# Reshaping a minibinder against a cupin type-2 domain-containing protein from Hyphomicrobiales

Target: MVDTKPAVILRSPGDFETFRIKAEDGNYMAMIVDTVKDDVPFNVFFEVFEPDGATPLHHHGYAHEMFFVLKGEGESVCDGKTLPIKTGDAFLVRPGNDHIVRNTGADKLYCLTVMVPNEGFAELVRSGIPMDLPQADLDLLTVRS

Starting binder: MSPEEKLEEVLESLRKQYEEMLEFIRENLKDDPEFLEKMTEVLDAMYRSMVDEARRAFDDGLSEYLEQYEETFRYKLEYMKERILRRKKQ

The two are predicted to dock like this:
């Protein structure tokens, strides 16, 4: 008997494993596609920034990271240059550049984040503090058109 | 230095950092075997991922990024060390 991987992996918002990397961080990440768990060369996160929340100042040494703003407003700060972002915007951060994504709105900032390749990031996220994805965030992802 | 020599130098640096971090985990979590096992598994997976990705970058002609792998791994390992030390204080 030969076991094979499923051709399709379906994950619903209630099943997203969610972590805060450090307790004091103003953001957290729900794993949609996990390079290790799903055996693929990229990650996809639903990333949530609380009001006044931000990524730490950071850079990826070799990975590209794209953010798609699902809802909210904020700014990307890279190499001292500020770029306002809002619902519907998408932006790419090239490796080797220090950057911050910051929520400048009164409500949560929601992003779909893609990272290629993994650069050990999924492992870092999973080493964090597990949490339930709050109902308000689930409501965003399950809003009917 | 040739691209091949550069790759080998970076892979050696990653291996050294991995071995030093393994020792740190074992020394600092010896009284917490479940967390020791979890952190070891995270480290092993991270190391393999970064080695594979460095080799792929080399194969794809992206040698200009190879030096960044050493610093990137160090950054991630420092973050893990902070998590381990904070847990010991609890």
């Amino acid at each position: 008997m030969v076991d094979t991987k499923p051709a399709v992996i379906l994950r619903s918002p209630g099943d997203f494993e969610t972590f805060r990397i450090k307790a004091e961080d103003g953001n957290y990440m729900a794993m949609i596609v996990d390079t290790v768990k799903d055996d693929v060369p990229f990650n996809v996160f639903f990333e949530v920034f609380e009001p006044d929340g931000a990524t730490p100042l950071h850079h990826h040494g070799y990975a590209h990271e794209m953010f798609f703003v699902l809802k909210g407003e904020g700014e990307s700060v890279c190499d001292g240059k500020t770029l306002p972002i809002k619902t519907g915007d998408a932006f790419l951060v090239r490796p080797g550049n220090d950057h911050i994504v910051r929520n400048t709105g009164a409500d949560k900032l929601y992003c779909l984040t893609v990272m290629v390749p993994n650069e050990g990031f999924a492992e870092l996220v999973r080493s964090g503090i597990p949490m339930d994805l709050p109902q308000a965030d689930l409501d965003l992802l399950t809003v009917r058109s | 230095m040739s691209p091949e020599e550069k790759l080998e130098e970076v892979l050696e640096s990653l291996r050294k950092q991995y071995e030093e971090m393994l020792e740190f985990i074992r020394e600092n979590l010896k009284d917490d075997p479940e967390f020791l096992e979890k952190m070891t598994e995270v480290l092993d997976a991270m190391y393999r991922s970064m080695v594979d990705e460095a080799r792929r970058a080399f194969d794809d002609g992206l040698s200009e990024y190879l030096e960044q792998y050493e610093e990137t791994f160090r950054y991630k390992l420092e973050y893990m060390k902070e998590r381990i030390l904070r847990r010991k204080k609890q």

Every structure here is computed, and every binding outcome is a prediction drawn from a modeled interface, not a measurement.

## Round 1: T72V

Thr72, in the binder's third helix, rests against the target's Tyr62 and Glu119. After T72V, does the binder bind more or less avidly?

Less avidly, the prediction says, and no reliable pose emerges. Valine is similar in size, so threonine's hydroxyl may suit these polar neighbors better than a methyl does.

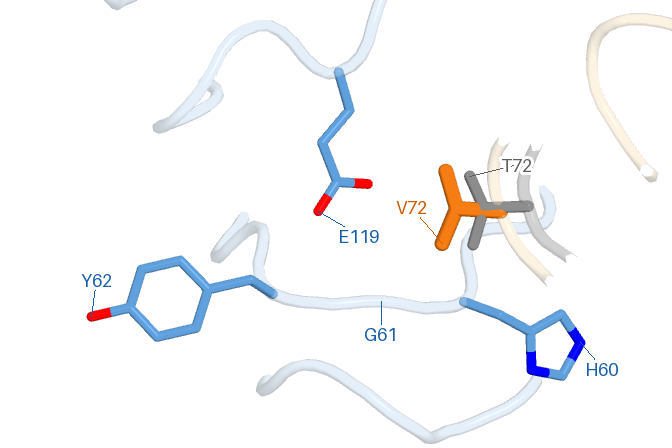
T72V near the target's Tyr62 and Glu119, with the old side chain gray, the new one orange and target residues blue. The close-ups each come from a single predicted structure, whose polar contacts are dashed; the discussion ignores those that don't recur across predictions.

## Round 2: E82D

The binder's Glu82, also in helix 3, only grazes the target's Lys22. Does E82D compromise recognition?

No, predicted recognition is unaffected. The shorter Asp82 keeps the negative charge and forms a salt bridge with Lys22, to no evident benefit. The swap is set aside.

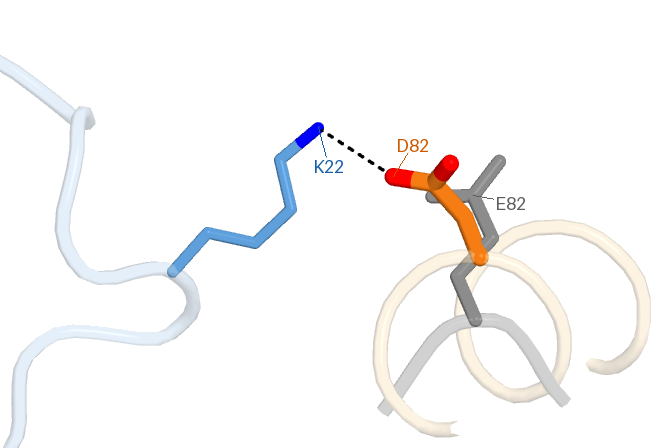
E82D beside the target's Lys22.

## Round 3: E82A

If you tried E82A, removing that acid at the fringe of the target's Lys22, what would you anticipate?

A steep predicted decline, with no trustworthy pose. A negative charge near Lys22 may matter, though so faint a contact hardly explains the loss.

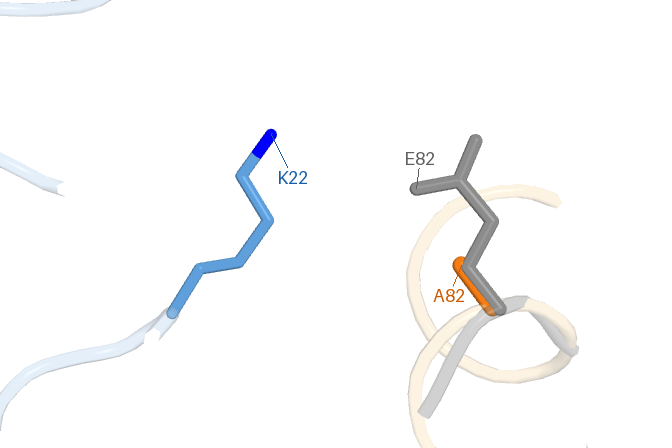
E82A, overlaid on the parent's pose, beside the target's Lys22.

## Round 4: Y75S+R83Y

In helix 3, the binder's Tyr75 brushes the target's Leu57 and His58, while Arg83 hydrogen-bonds to the target's Ser127 backbone and lies against Gly128. After Y75S+R83Y, is binding more or less avid?

Far less avid, by prediction, and the pose becomes uncertain. Losing a ring at 75 or gaining one at 83 could be responsible; this round cannot separate them.

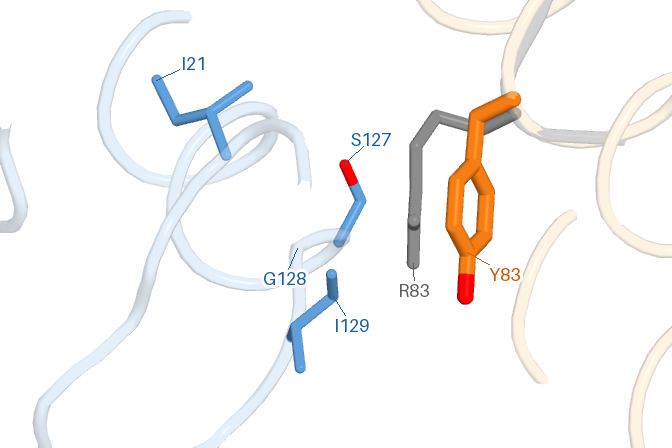
R83Y, overlaid on the parent's pose, near the target's Ser127 and Gly128.

## Round 5: M50S+Y69R

The binder's Met50 (helix 2) and Tyr69 (helix 3) both lean on the target's Tyr62, and Met50 also meets its Glu119. Does M50S+Y69R compromise recognition?

Yes, predicted recognition suffers badly, with no dependable pose. Together the swaps probably strip nonpolar cover from Tyr62, but neither can be blamed individually.

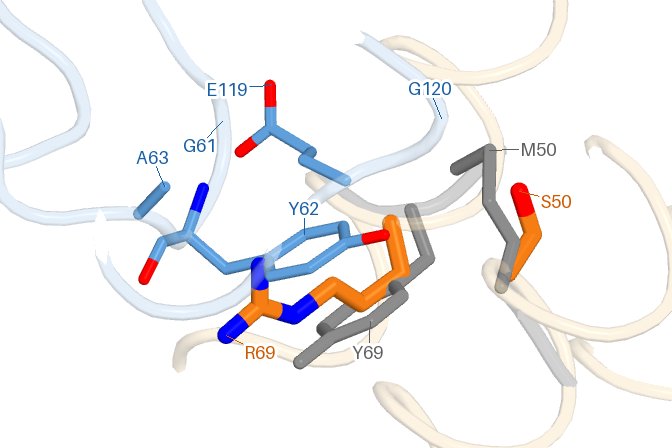
M50S+Y69R, overlaid on the parent's pose, around the target's Tyr62 and Glu119.

## Round 6: E53W

The binder's Glu53, in helix 2, nestles against the target's Tyr62 and Pro117, hydrogen-bonding to Tyr62 and to the backbone of Asn118 and Glu119. What would you expect from E53W?

A large predicted decline, without a credible pose. Tryptophan is probably too bulky to sit so close to this target loop.

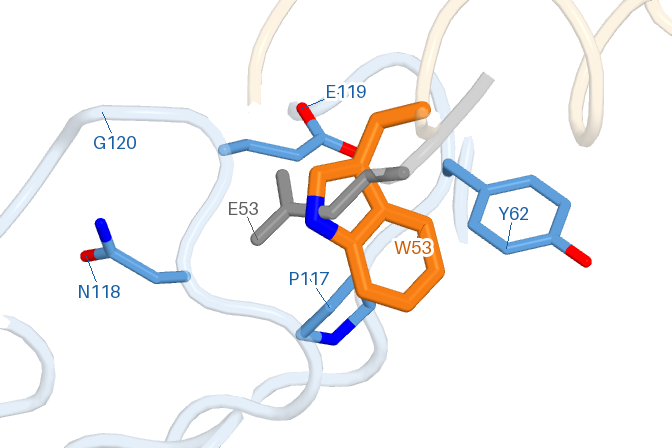
E53W by the target's Tyr62, Pro117, Asn118 and Glu119.

## Round 7: V42I

From helix 2, the binder's Val42 touches Glu123 and Ser127 on a target helix. After V42I, does the binder hold on more or less avidly?

More avidly, the model suggests. Ile42 keeps both partners, and the binder's Lys76 now reaches the target's Phe121. The extra carbon plausibly makes a snugger fit between helices. V42I joins the parent sequence.

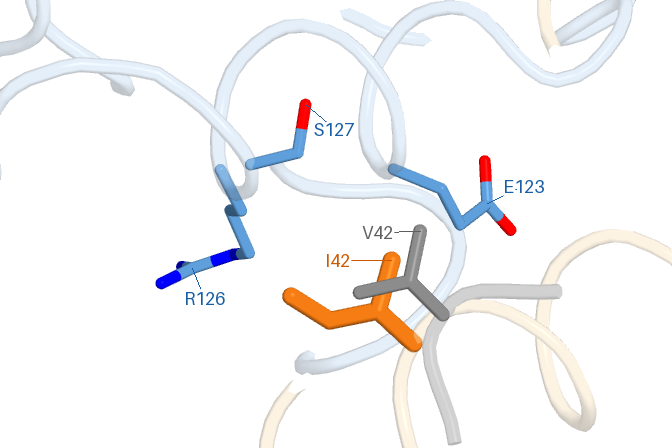
V42I against the target's Glu123, Arg126 and Ser127.

## Round 8: Q68S+Y79I

In helix 3, the binder's Gln68 contacts the target's Gly61, and Tyr79 spans the target's Ile21, Lys22 and Leu124. Does Q68S+Y79I compromise recognition?

No, predicted recognition improves greatly. Ser68 stays against Gly61 and adds a hydrogen bond to its backbone, while Ile79 retains only Leu124. The binder's Arg83 loses its bond to the target's Ser127 backbone. Smaller side chains may let the helix settle better, though the credit cannot be divided. Both swaps enter the parent sequence.

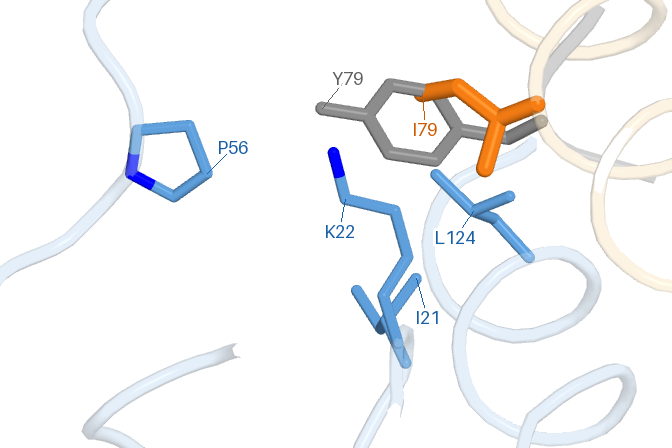
Y79I near the target's Ile21, Lys22 and Leu124.

## Round 9: R83K

The binder's Arg83 now lies against the target's Ile129. If you tried R83K, what would you anticipate?

A predicted decline. Yet Lys83 hydrogen-bonds to the backbones of the target's Ile21 and Ser127 and to the Ser127 side chain, and touches Lys22 and Ser127. These contacts do not explain the loss: a busier interface need not be a better one.

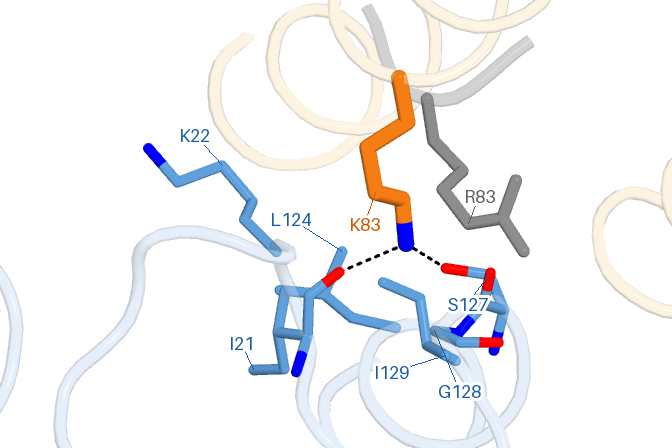
R83K among the target's Ile21, Lys22, Ser127 and Ile129.

## Round 10: R83S

R83S puts a short side chain where the parent's arginine meets the target's Ile129. Is binding more or less avid?

Apparently neither; predicted binding looks unchanged. Ser83 hydrogen-bonds to the target's Ile21 backbone. The binder's Arg87 takes over at Ile129, and its Glu82 forms a salt bridge with the target's Lys22, perhaps compensating. The parent keeps arginine.

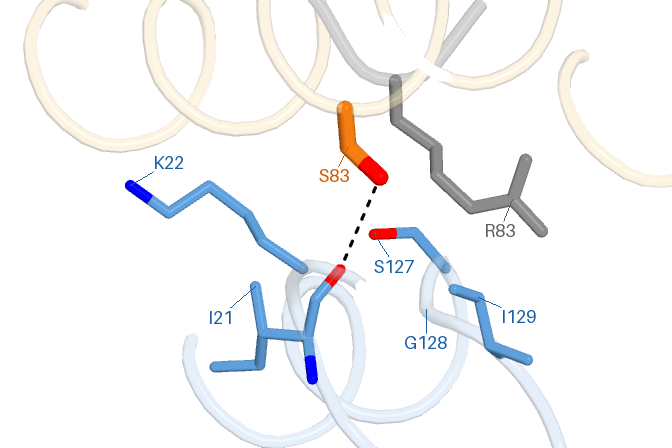
R83S near the target's Ile21, Lys22 and Ile129.

## Round 11: R83Y

Does R83Y, this time alone, compromise recognition by replacing the arginine that touches the target's Ile129?

Yes, modeled recognition is compromised. Tyr83 lies across the target's Ser127, Gly128 and Ile129, but its rigid ring may fit this loop poorly. The parent has changed since round 4, so this does not settle that result.

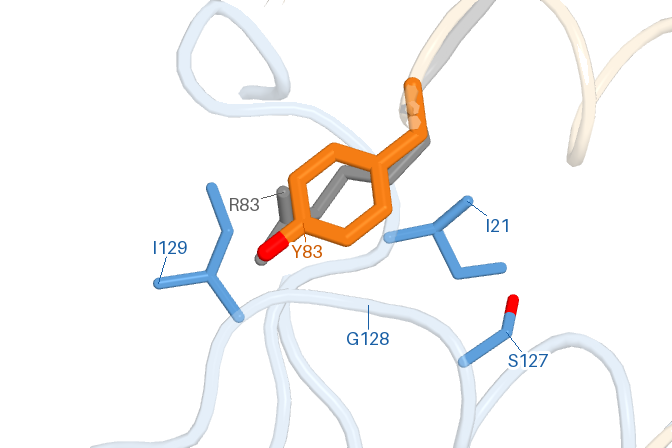
R83Y over the target's Ser127, Gly128 and Ile129.

## Round 12: M46H

The binder's Met46, in helix 2, sits against the target's Gly120, Glu123 and Leu124. What outcome would you anticipate for M46H?

A sharp predicted decline, with no reliable pose. Flexible, nonpolar methionine can mold itself over a glycine and a leucine, which a stiff, polar ring probably cannot.

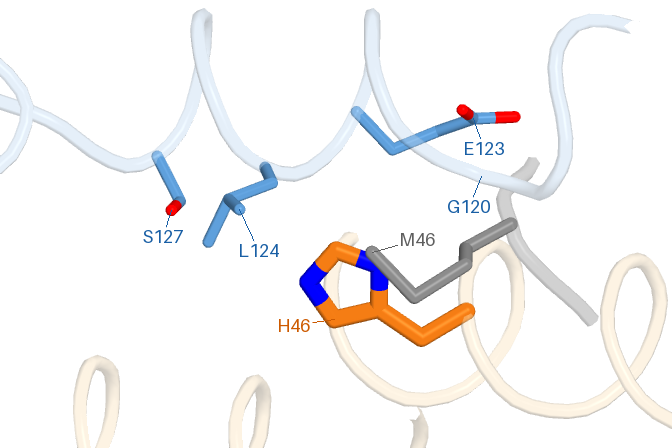
M46H facing the target's Gly120, Glu123 and Leu124.

## Round 13: E53L+R83L

The binder's Glu53 still hydrogen-bonds to the target's Tyr62 and the Asn118 and Glu119 backbone, and Arg83 touches the target's Ile129. After E53L+R83L, is binding more or less avid?

Much less avid in the model, which finds no convincing pose. Leucine offers no side-chain hydrogen bonds and may sit awkwardly by the polar loop, but either swap could be the cause.

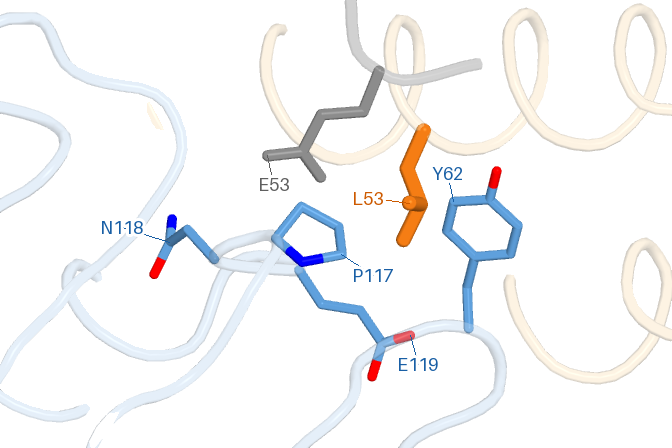
E53L by the target's Tyr62, Pro117, Asn118 and Glu119.

## Round 14: E53Q+Y75F

This pair neutralizes the binder's Glu53, with its bonds to the target's Tyr62, Asn118 and Glu119, and removes the hydroxyl from Tyr75, which skims the target's Leu57 and His58. Does E53Q+Y75F compromise recognition?

Yes, severely, by prediction, and the pose is doubtful. Glutamine occupies glutamate's space but may accept backbone hydrogen bonds less well. Y75F could also contribute.

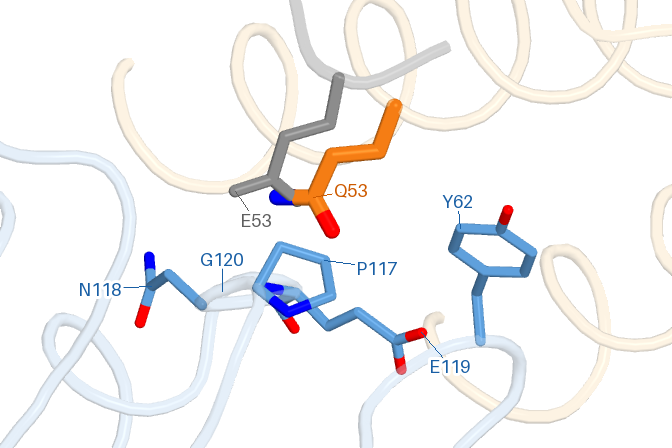
E53Q near the target's Tyr62, Asn118 and Glu119.

## Round 15: S49D

The binder's Ser49, in helix 2, hydrogen-bonds to the target's Asn118. If you tried S49D, what would you anticipate?

A predicted improvement. Asp49 keeps that bond, presses against Asn118 and adds a bond to the target's Gly120 backbone, apparently outweighing repulsion from the target's nearby Glu123. The binder's Arg83 regains the target's Ser127 backbone and Gly128, while Met50 and Glu53 stop resting on the target's Tyr62. S49D joins the parent sequence.

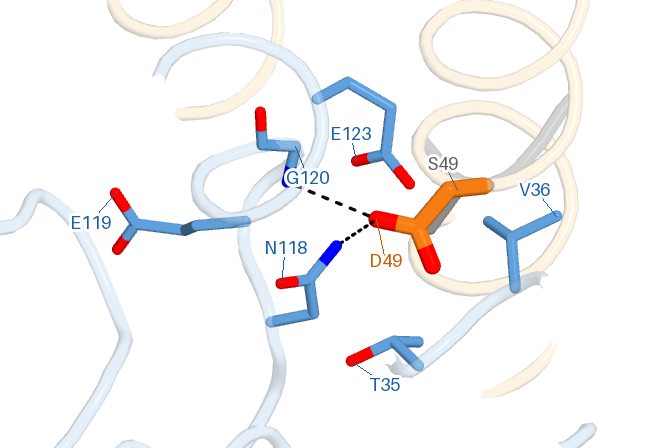
S49D among the target's Asn118, Gly120 and Glu123.

## Round 16: A45L

The binder's Ala45, in helix 2, now touches the target's Val36. After A45L, does the binder bind more or less avidly?

Neither, as far as the prediction shows. Leu45 also touches Val36, and the binder's Met50 and Glu53 return to the target's Tyr62. There seems to be room for leucine but little reward, so alanine stays.

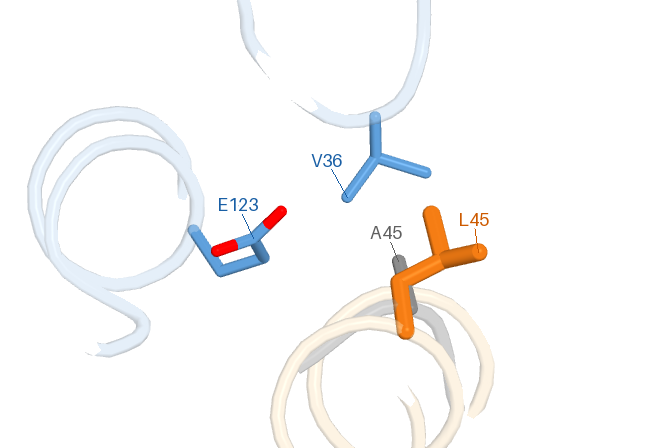
A45L near the target's Val36 and Glu123.

## Round 17: E53T

In the current parent sequence, Glu53 touches the target's Pro117 and hydrogen-bonds to the Asn118 and Glu119 backbone. Does E53T compromise recognition?

No, computed recognition is about the same. Thr53 gives up those bonds and rests on the target's Tyr62 and Pro117. The binder's Tyr69 replaces Thr72 against the target's Glu119, while Asp49 and Ser68 lose some packing. The bonds thus seem dispensable here, perhaps because threonine is small and Asp49 also anchors the loop. Glutamate is retained.

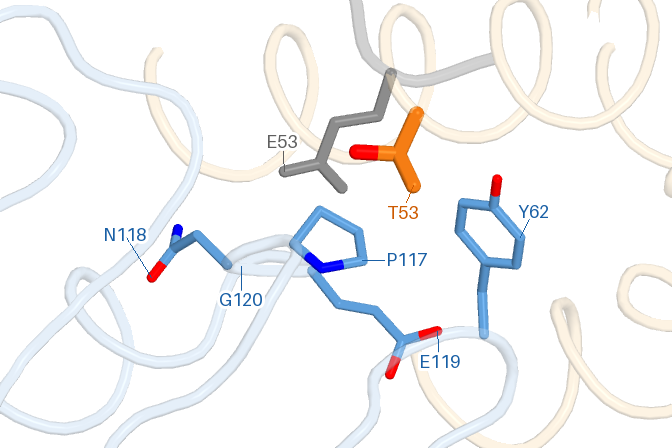
E53T beside the target's Tyr62 and Pro117.

## Round 18: E53Y

What would you expect from E53Y, which places a ring where glutamate meets the target's Pro117, Asn118 and Glu119?

A large predicted decline, again without a dependable pose. As with tryptophan, crowding is the likely reason.

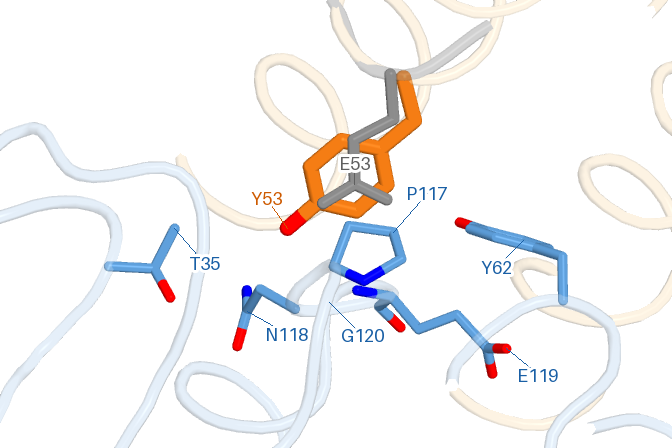
E53Y, overlaid on the parent's pose, near the target's Tyr62, Pro117 and Asn118.

## What this target asks of a binder

The best design carries V42I+S49D+Q68S+Y79I. It has a confidently modeled interface and is predicted to bind far better than the starting binder.

Final binder: MSPEEKLEEVLESLRKQYEEMLEFIRENLKDDPEFLEKMTEILDAMYRDMVDEARRAFDDGLSEYLESYEETFRYKLEIMKERILRRKKQ

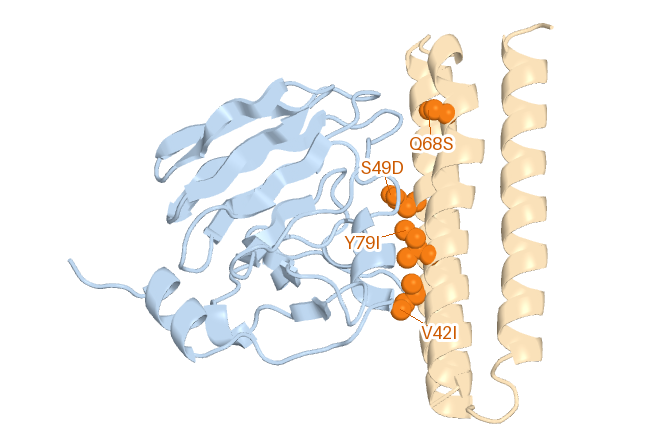
The final complex, with the target pale blue, the binder pale orange and side chains that differ from the start as orange spheres.

Against the target helix bearing Glu123, Leu124 and Ser127, the predictions favor nonpolar binder side chains: Ile42, Met46 and Ile79. At the adjoining target loop, Pro117 to Gly120, they favor the binder's Asp49 and Glu53 as backbone hydrogen-bond acceptors, though threonine also serves at 53.

Around the target's Gly61, Tyr62 and Glu119, the favored binder has Ser68, Met50, Tyr69 and Thr72. The evidence for the first three, as for Ile79, comes only from paired swaps. At the edge, the predictions favor an acid at binder position 82 and arginine or serine at 83.

They argue against aromatic bulk at binder position 53, histidine at 46, valine at 72, alanine at 82, and lysine or tyrosine at 83.